# Mutating a nanobody against a bacterial DUF3303 protein

The starting design is a 123-residue nanobody that sits against a helix, a loop and a strand of its target, a bacterial DUF3303 domain-containing protein. All structures and binding changes here are computed predictions, not measurements.

Target: MILMGTYTMPNDKTEEWKKCMFDLAANPPTEGIKKWQTFSCSYEFGYKGYNLIFTEKGQEDEALLEIAKTMFPLTQIEGTSWKLEPLMTVPDSLKILG

Starting nanobody: EVQLVESGGGLVQPGRSLTLSCAASGFTISGRIVGWYRQAPGKQRELVAAIYGDSITYADSVKGRFTISRDNAKNSIYLQMNSLRPEDTALYYCAILRLRDDIWELSPDAFYWGQGTQVTVSS

Predicted starting complex, target first:
């Protein structure tokens, strides 16, 4: 499964964000996760984070729990938002639109 | 290329102290996430302590007993282990986060790992 996790974080929470990112990098999530790439950018109200996550086949439930546990500290920072969206390949999307 | 050499492990009695050292070569530790990890038999590798800039994190099980430090001039990382317990018995690894220029990957595979030094705490 391929997931896109997107967070927003207010400009005045930079130190809290740095701590969360350090903790994540120092102790990265592993349960059910094949690969997790993280990127960020500035936007008009603060920072935005994009997380491209690939799960291990047959371990999607474990991966979703691990992702939720991993992101929980960030979601506790006042003014943050978080969403997790499943992604489909173009061939799979074509099967739906059929 | 990149080498991490751990030392200072051994057999000690409960309540005693050890200092682990890690010498890095082929890679500067300054400006990087560096840390100590351990793996007990039959268990997954776990974080013990890590440093990034002025930030330090410890596993809850070692807080107040272990102290991580670094010496940028010697390109070395240390772990002072006090009040050792039998549950601290493990193979201890030094690790440095390998940063790629364009991607920050959250994975154990993003680290350079040493070969480990054994710490055994028993009567």
């Amino acid at each position: 499964m391929i997931l896109m996790g997107t967070y927003t974080m207010p400009n005045d929470k930079t130190e809290e964000w740095k701590k969360c990112m350090f903790d994540l990098a120092a102790n990265p999530p592993t349960e059910g996760i094949k690969k997790w790439q993280t990127f960020s950018c500035s936007y008009e109200f603060g920072y935005k984070g994009y997380n491209l996550i690939f799960t291990e086949k047959g371990q999607e439930d474990e991966a979703l729990l691990e992702i939720a546990k991993t992101m929980f500290p960030l979601t506790q920072i006042e003014g943050t938002s978080w969403k997790l969206e499943p992604l489909m390949t173009v061939p799979d999307s074509l099967k739906i639109l059929g | 290329e990149v080498q991490l050499v751990e030392s200072g492990g051994g057999l000690v009695q409960p309540g005693r102290s050890l200092t682990l050292s890690c010498a890095a070569s082929g890679f500067t530790i300054s400006g990087r996430i560096v840390g100590w990890y351990r793996q007990a038999p039959g268990k997954q590798r776990e974080l013990v302590a890590a440093i990034y800039g002025d930030s330090i994190t410890y596993a809850d099980s070692v807080k107040g007993r272990f102290t991580i430090s670094r010496d940028n001039a010697k390109n070395s990382i240390y772990l002072q282990m006090n009040s050792l317990r039998p549950e601290d018995t493990a193979l201890y690894y030094c690790a440095i986060l390998r940063l790629r220029d364009d991607i920050w990957e959250l994975s154990p595979d993003a680290f350079y790992w040493g070969q480990g030094t054994q710490v055994t705490v028993s009567s």

Numbering runs sequentially along each chain, not by an antibody scheme. Binder I33 in CDR1 joins A50, Y52, S55 and T57 in CDR2 around target F22, on the helix. In CDR3, binder W104 and L106 form backbone hydrogen bonds with target strand residues T38 and W36, respectively. Each mutation is made on the baseline, the best design so far.

## F111L

Q: Does the F111L design gain or lose affinity?

A: It is predicted to lose affinity. Binder F111 in CDR3 rests on target A26 and P28, whereas leucine yields no reliable pose. The broad ring may cover this patch better.

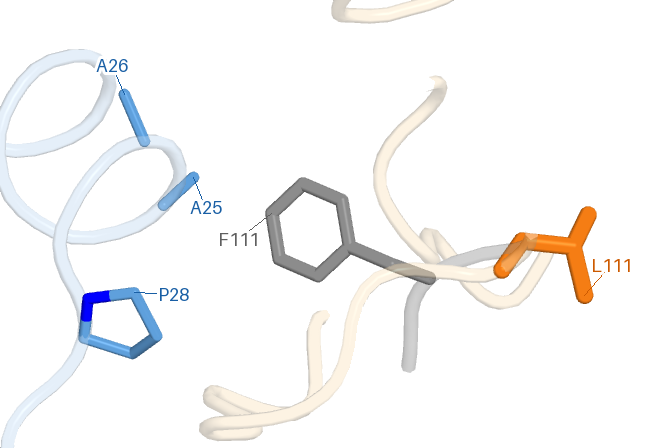
F111L near target A25, A26 and P28, with the old side chain gray, the new orange and target residues blue. Here and below, any dashes link polar atoms that lie close in one sampled model; the text goes by what most predictions agree on, which may be fewer bonds.

## W104F

Q: Is W104F enhancing, neutral or detrimental for affinity?

A: Enhancing, in the model, so it joins the baseline. Both rings touch target A25 and T38, and the backbone bond to T38 persists. Binder L106 and P108 lose contact with target A25 and P28, respectively. The smaller ring seems sufficient, but the contacts do not explain the gain.

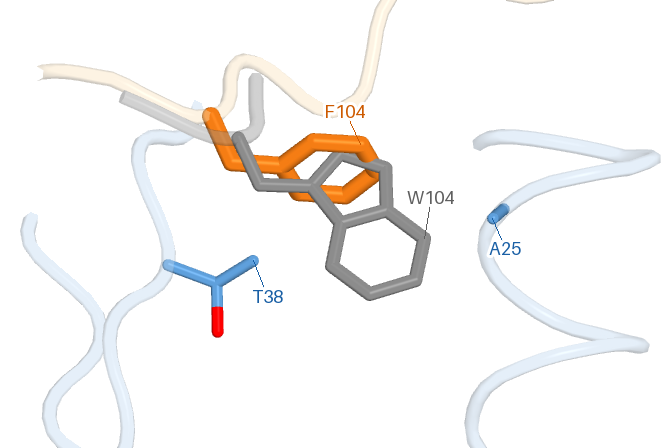
W104F beside target A25 and T38.

## L97V

Q: Is L97V harmful or helpful?

A: Very harmful, by prediction. Binder L97 in CDR3 only grazes target A25, yet the valine design cannot be placed confidently. Leucine may support the loop's shape.

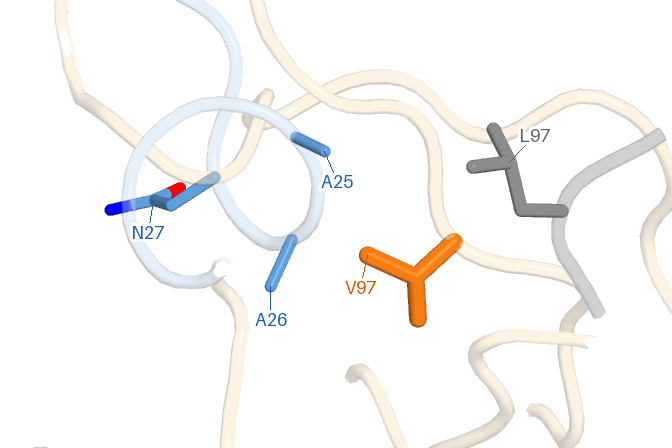
L97V near target A25, A26 and N27, with the designs superimposed.

## I51L

Q: With I51L as the only change, would binding remain the same?

A: Yes, predicted binding is about the same, and the baseline keeps I51. Either isomer just brushes target F22 from CDR2.

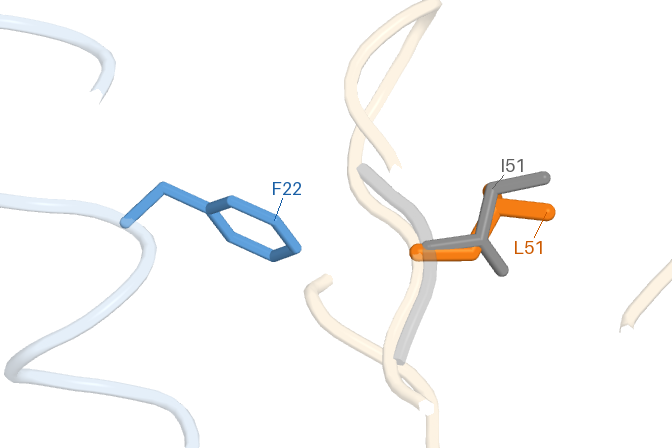
I51L beside target F22.

## A50Y

Q: Does A50Y tighten or loosen binding?

A: It greatly loosens modelled binding. Binder A50 sets its methyl group against target F22, while tyrosine gives no convincing pose. There is probably too little room for a ring.

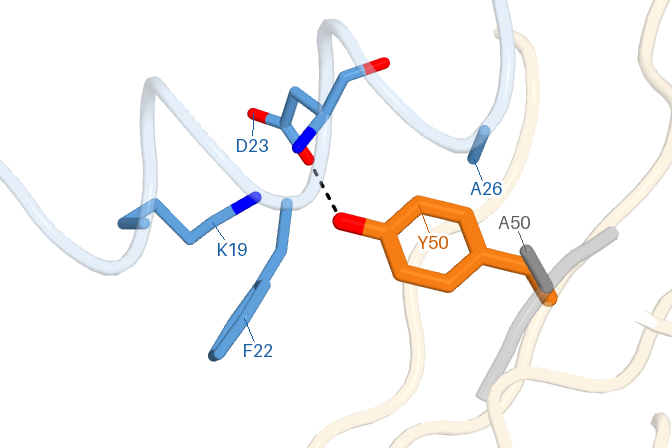
A50Y near target K19, F22, D23 and A26.

## S107I

Q: True or false: the S107I design would outperform the baseline?

A: False, it is expected to underperform. Binder S107 in CDR3 hardly reaches target P28, and isoleucine leaves the pose uncertain. A branched, nonpolar side chain may disturb the loop.

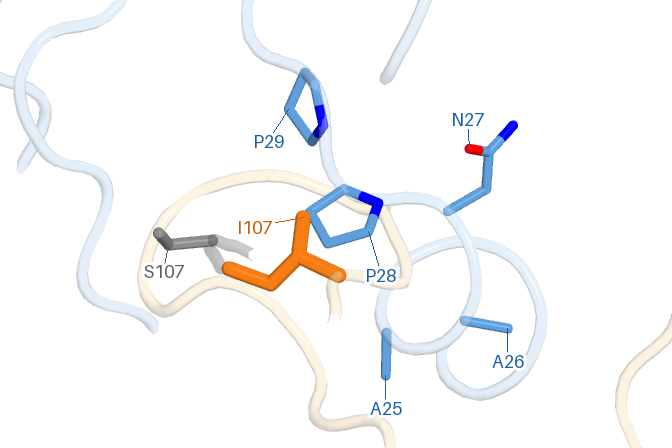
S107I near target N27, P28 and P29, with the designs overlaid.

## I56Y

Q: Does I56Y raise or lower affinity?

A: It lowers predicted affinity sharply. Binder I56 scarcely meets target F22, and no dependable pose emerges with tyrosine. The effect may be indirect, through the shape of CDR2.

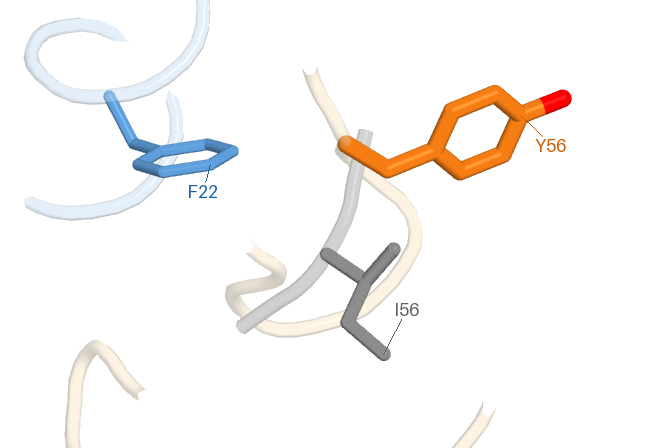
I56Y beside target F22.

## S55G

Q: Would you class S55G as enhancing, neutral or detrimental?

A: Detrimental, as computed. Binder S55 lies against target F22, but the glycine design has no clear placement. Removing the side chain may cost both packing and loop stiffness.

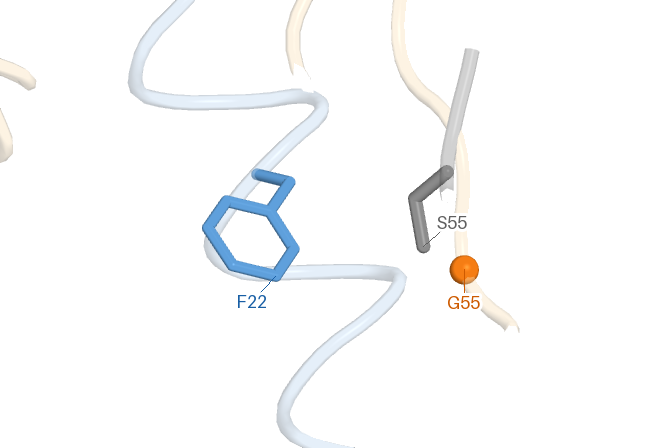
S55G beside target F22.

## I103W

Q: Does I103W harm or help?

A: It helps predicted binding and is carried forward with W104F. Binder I103 in CDR3 touches target Q37 on the strand, whereas tryptophan meets M21, F22 and A25 on the helix. Its large ring plausibly suits that hydrophobic patch. Binder I33 also gains contact with target A25, while binder E105 leaves target K35.

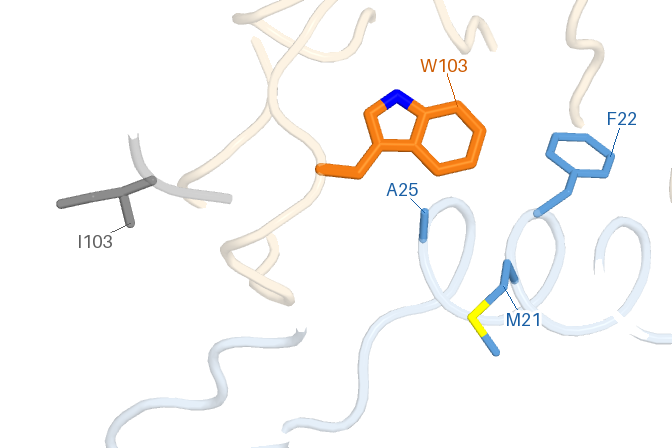
I103W near target M21, F22 and A25, with the designs superimposed.

## L106Y

Q: If only L106Y differed from the baseline, would binding hold steady?

A: No, it is predicted to decrease. Both residues contact target L24, A25, W36 and T38 and keep the backbone bond to W36. Binder E105 regains target K35, but binder I33 loses target A25 and A26. The bulkier ring may nudge the nanobody off its fit.

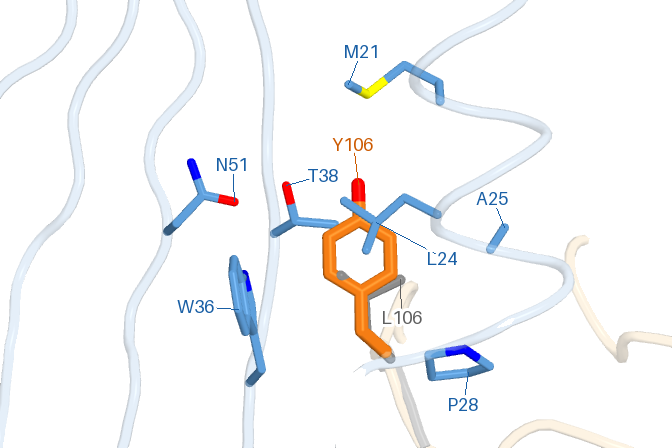
L106Y among target L24, A25, W36 and T38.

## I51L alongside W103

Q: On this baseline, does I51L tighten or loosen binding?

A: Seemingly neither, in the model, so I51 stays. Once more, either side chain makes only marginal contact with target F22.

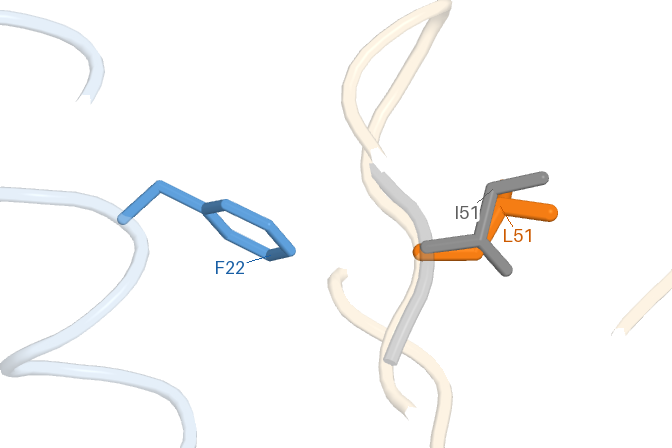
I51L next to target F22.

## L106F

Q: True or false: the L106F design would bind better than the baseline?

A: False, its computed binding is weaker. Phenylalanine retains leucine's contacts with target L24, A25, W36 and T38, including the backbone bond, so these do not explain the loss. Since tyrosine also loses, ring shape is a likelier cause than tyrosine's hydroxyl.

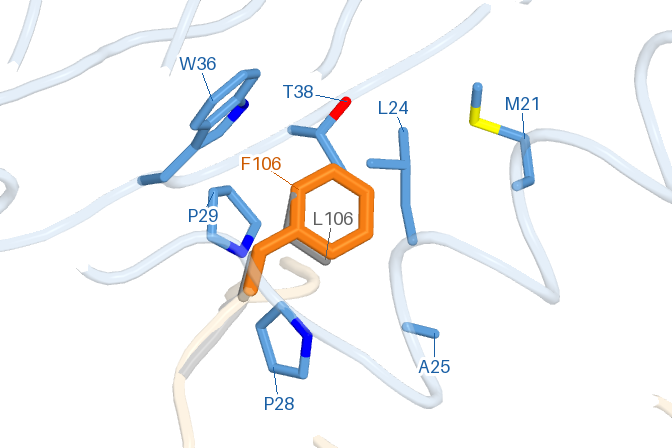
L106F among target L24, A25, W36 and T38.

## S107I alongside W103

Q: Does this baseline gain or lose affinity with S107I?

A: It loses a great deal of predicted affinity. Serine still only skims target P28, and isoleucine again gives no trustworthy pose, consistent with a role in shaping CDR3.

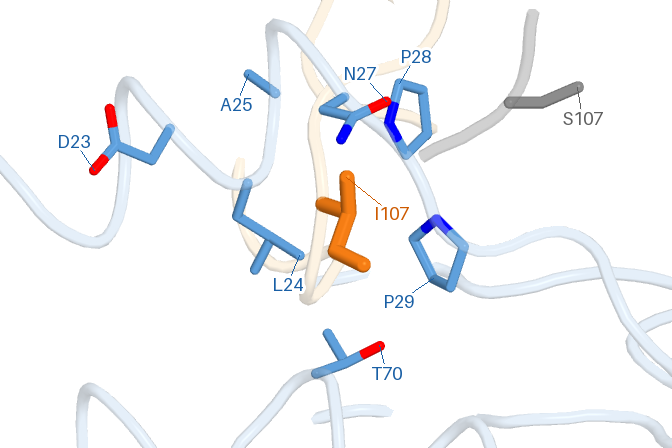
S107I near target N27, P28 and P29, with the designs superimposed.

## T57S

Q: Is the effect of T57S enhancing, neutral or detrimental?

A: Strongly detrimental, by prediction. Binder T57 hydrogen-bonds to target K19 and D23 and leans on F22. Serine keeps a hydroxyl, yet its design has no settled pose. Threonine's methyl may both supply packing and orient that hydroxyl.

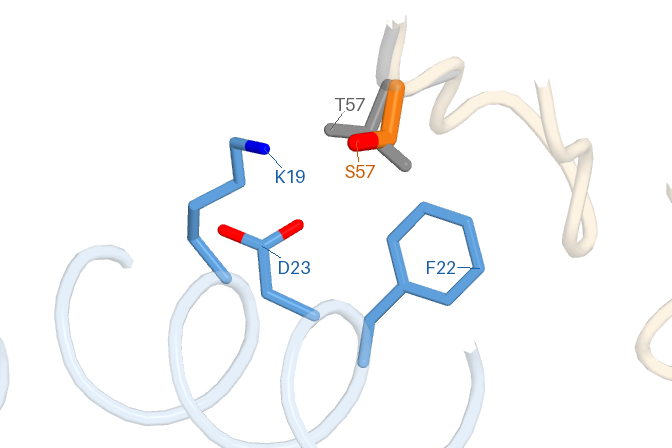
T57S near target K19, F22 and D23, with the designs overlaid.

## Y52A

Q: Is Y52A harmful or helpful?

A: Helpful, according to the model, and it enters the baseline. Binder Y52 presses on target F22, which alanine hardly reaches, and the pose shifts. Binder framework residue Y37 moves its hydrogen bond from the backbone of target A26 to that of F22 and now packs against both. Binder I33 loses target A25 and A26. Removing the ring may let the helix settle against the framework.

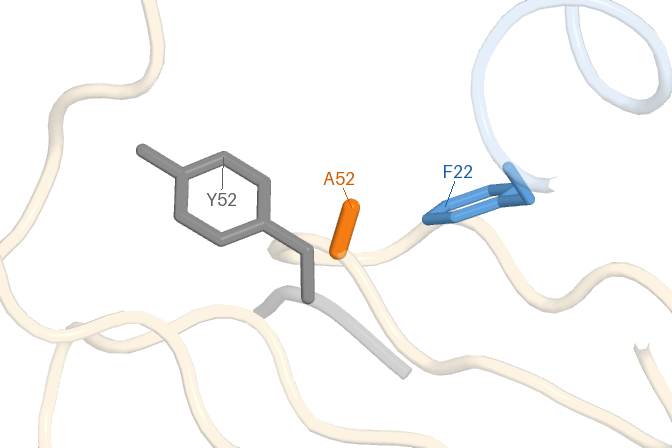
Y52A beside target F22, with the designs overlaid.

## W103E

Q: Would binding stay the same with W103E alone?

A: No, it is expected to fall steeply. Binder W103 covers target M21, F22 and A25, while glutamate produces no credible pose. A charge probably suits this nonpolar patch poorly.

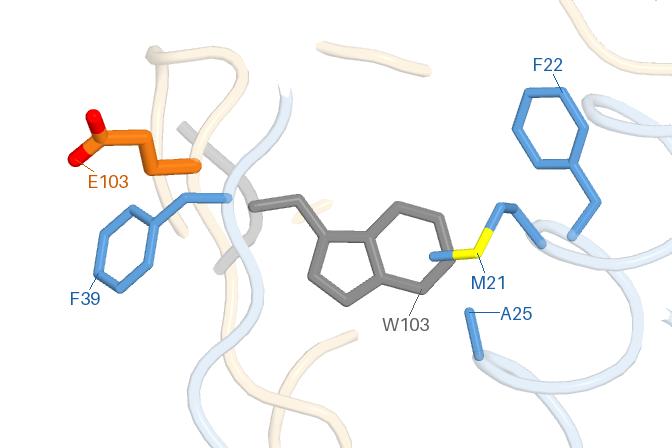
W103E near target M21, F22, A25 and F39.

## W103I

Q: With W103I, is binding tightened or loosened?

A: Greatly loosened, as modelled. Restoring isoleucine removes the ring that meets target M21, F22 and A25 and leaves the pose in doubt. Hydrophobicity alone appears insufficient without tryptophan's reach and flat surface.

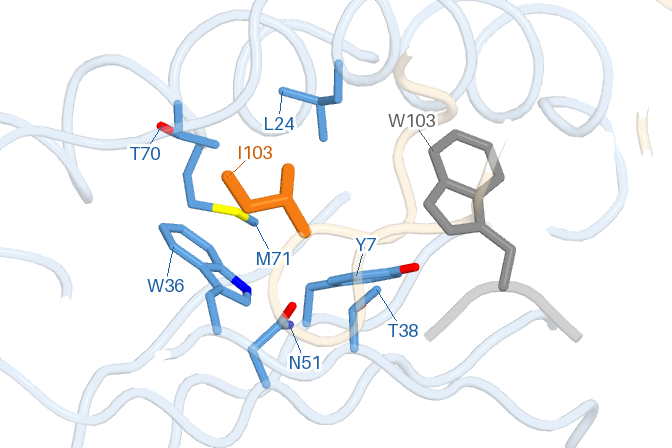
W103I near target L24, W36 and T38, with the designs superimposed.

## What this target wants from a binder

The best design carries Y52A, I103W and W104F. It is predicted to bind far better than the start, with moderate confidence in its interface.

Final nanobody: EVQLVESGGGLVQPGRSLTLSCAASGFTISGRIVGWYRQAPGKQRELVAAIAGDSITYADSVKGRFTISRDNAKNSIYLQMNSLRPEDTALYYCAILRLRDDWFELSPDAFYWGQGTQVTVSS

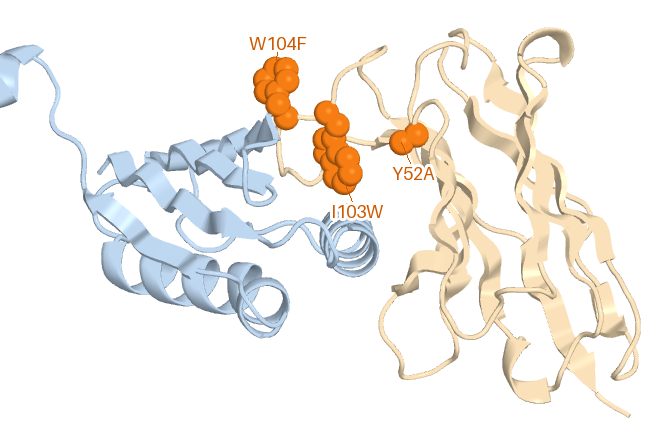
The final complex, with the target pale blue, the binder pale orange and the mutated side chains as orange spheres.

The predictions favor a largely hydrophobic enclosure around target F22, formed by binder I33, Y37, L47, A50, T57 and W103. On the binder, they prefer a large aromatic at 103, small residues at 50 and 52, and threonine at 57. At the polar edge, binder S55 hydrogen-bonds to target K18, and binder D60 forms a salt bridge with target K19.

Along the strand, they favor backbone pairing with target T38 and W36, made by binder phenylalanine at 104 and leucine at 106. Binder F111, now against target A25, fares better as a ring than as leucine.

They argue against rings at binder positions 50 and 106, glutamate or isoleucine at 103, and trimming S55 or T57. Light contact does not make a position free to change: binder I51 tolerates leucine, but the mutations tried at L97, I56 and S107 all weaken predicted binding.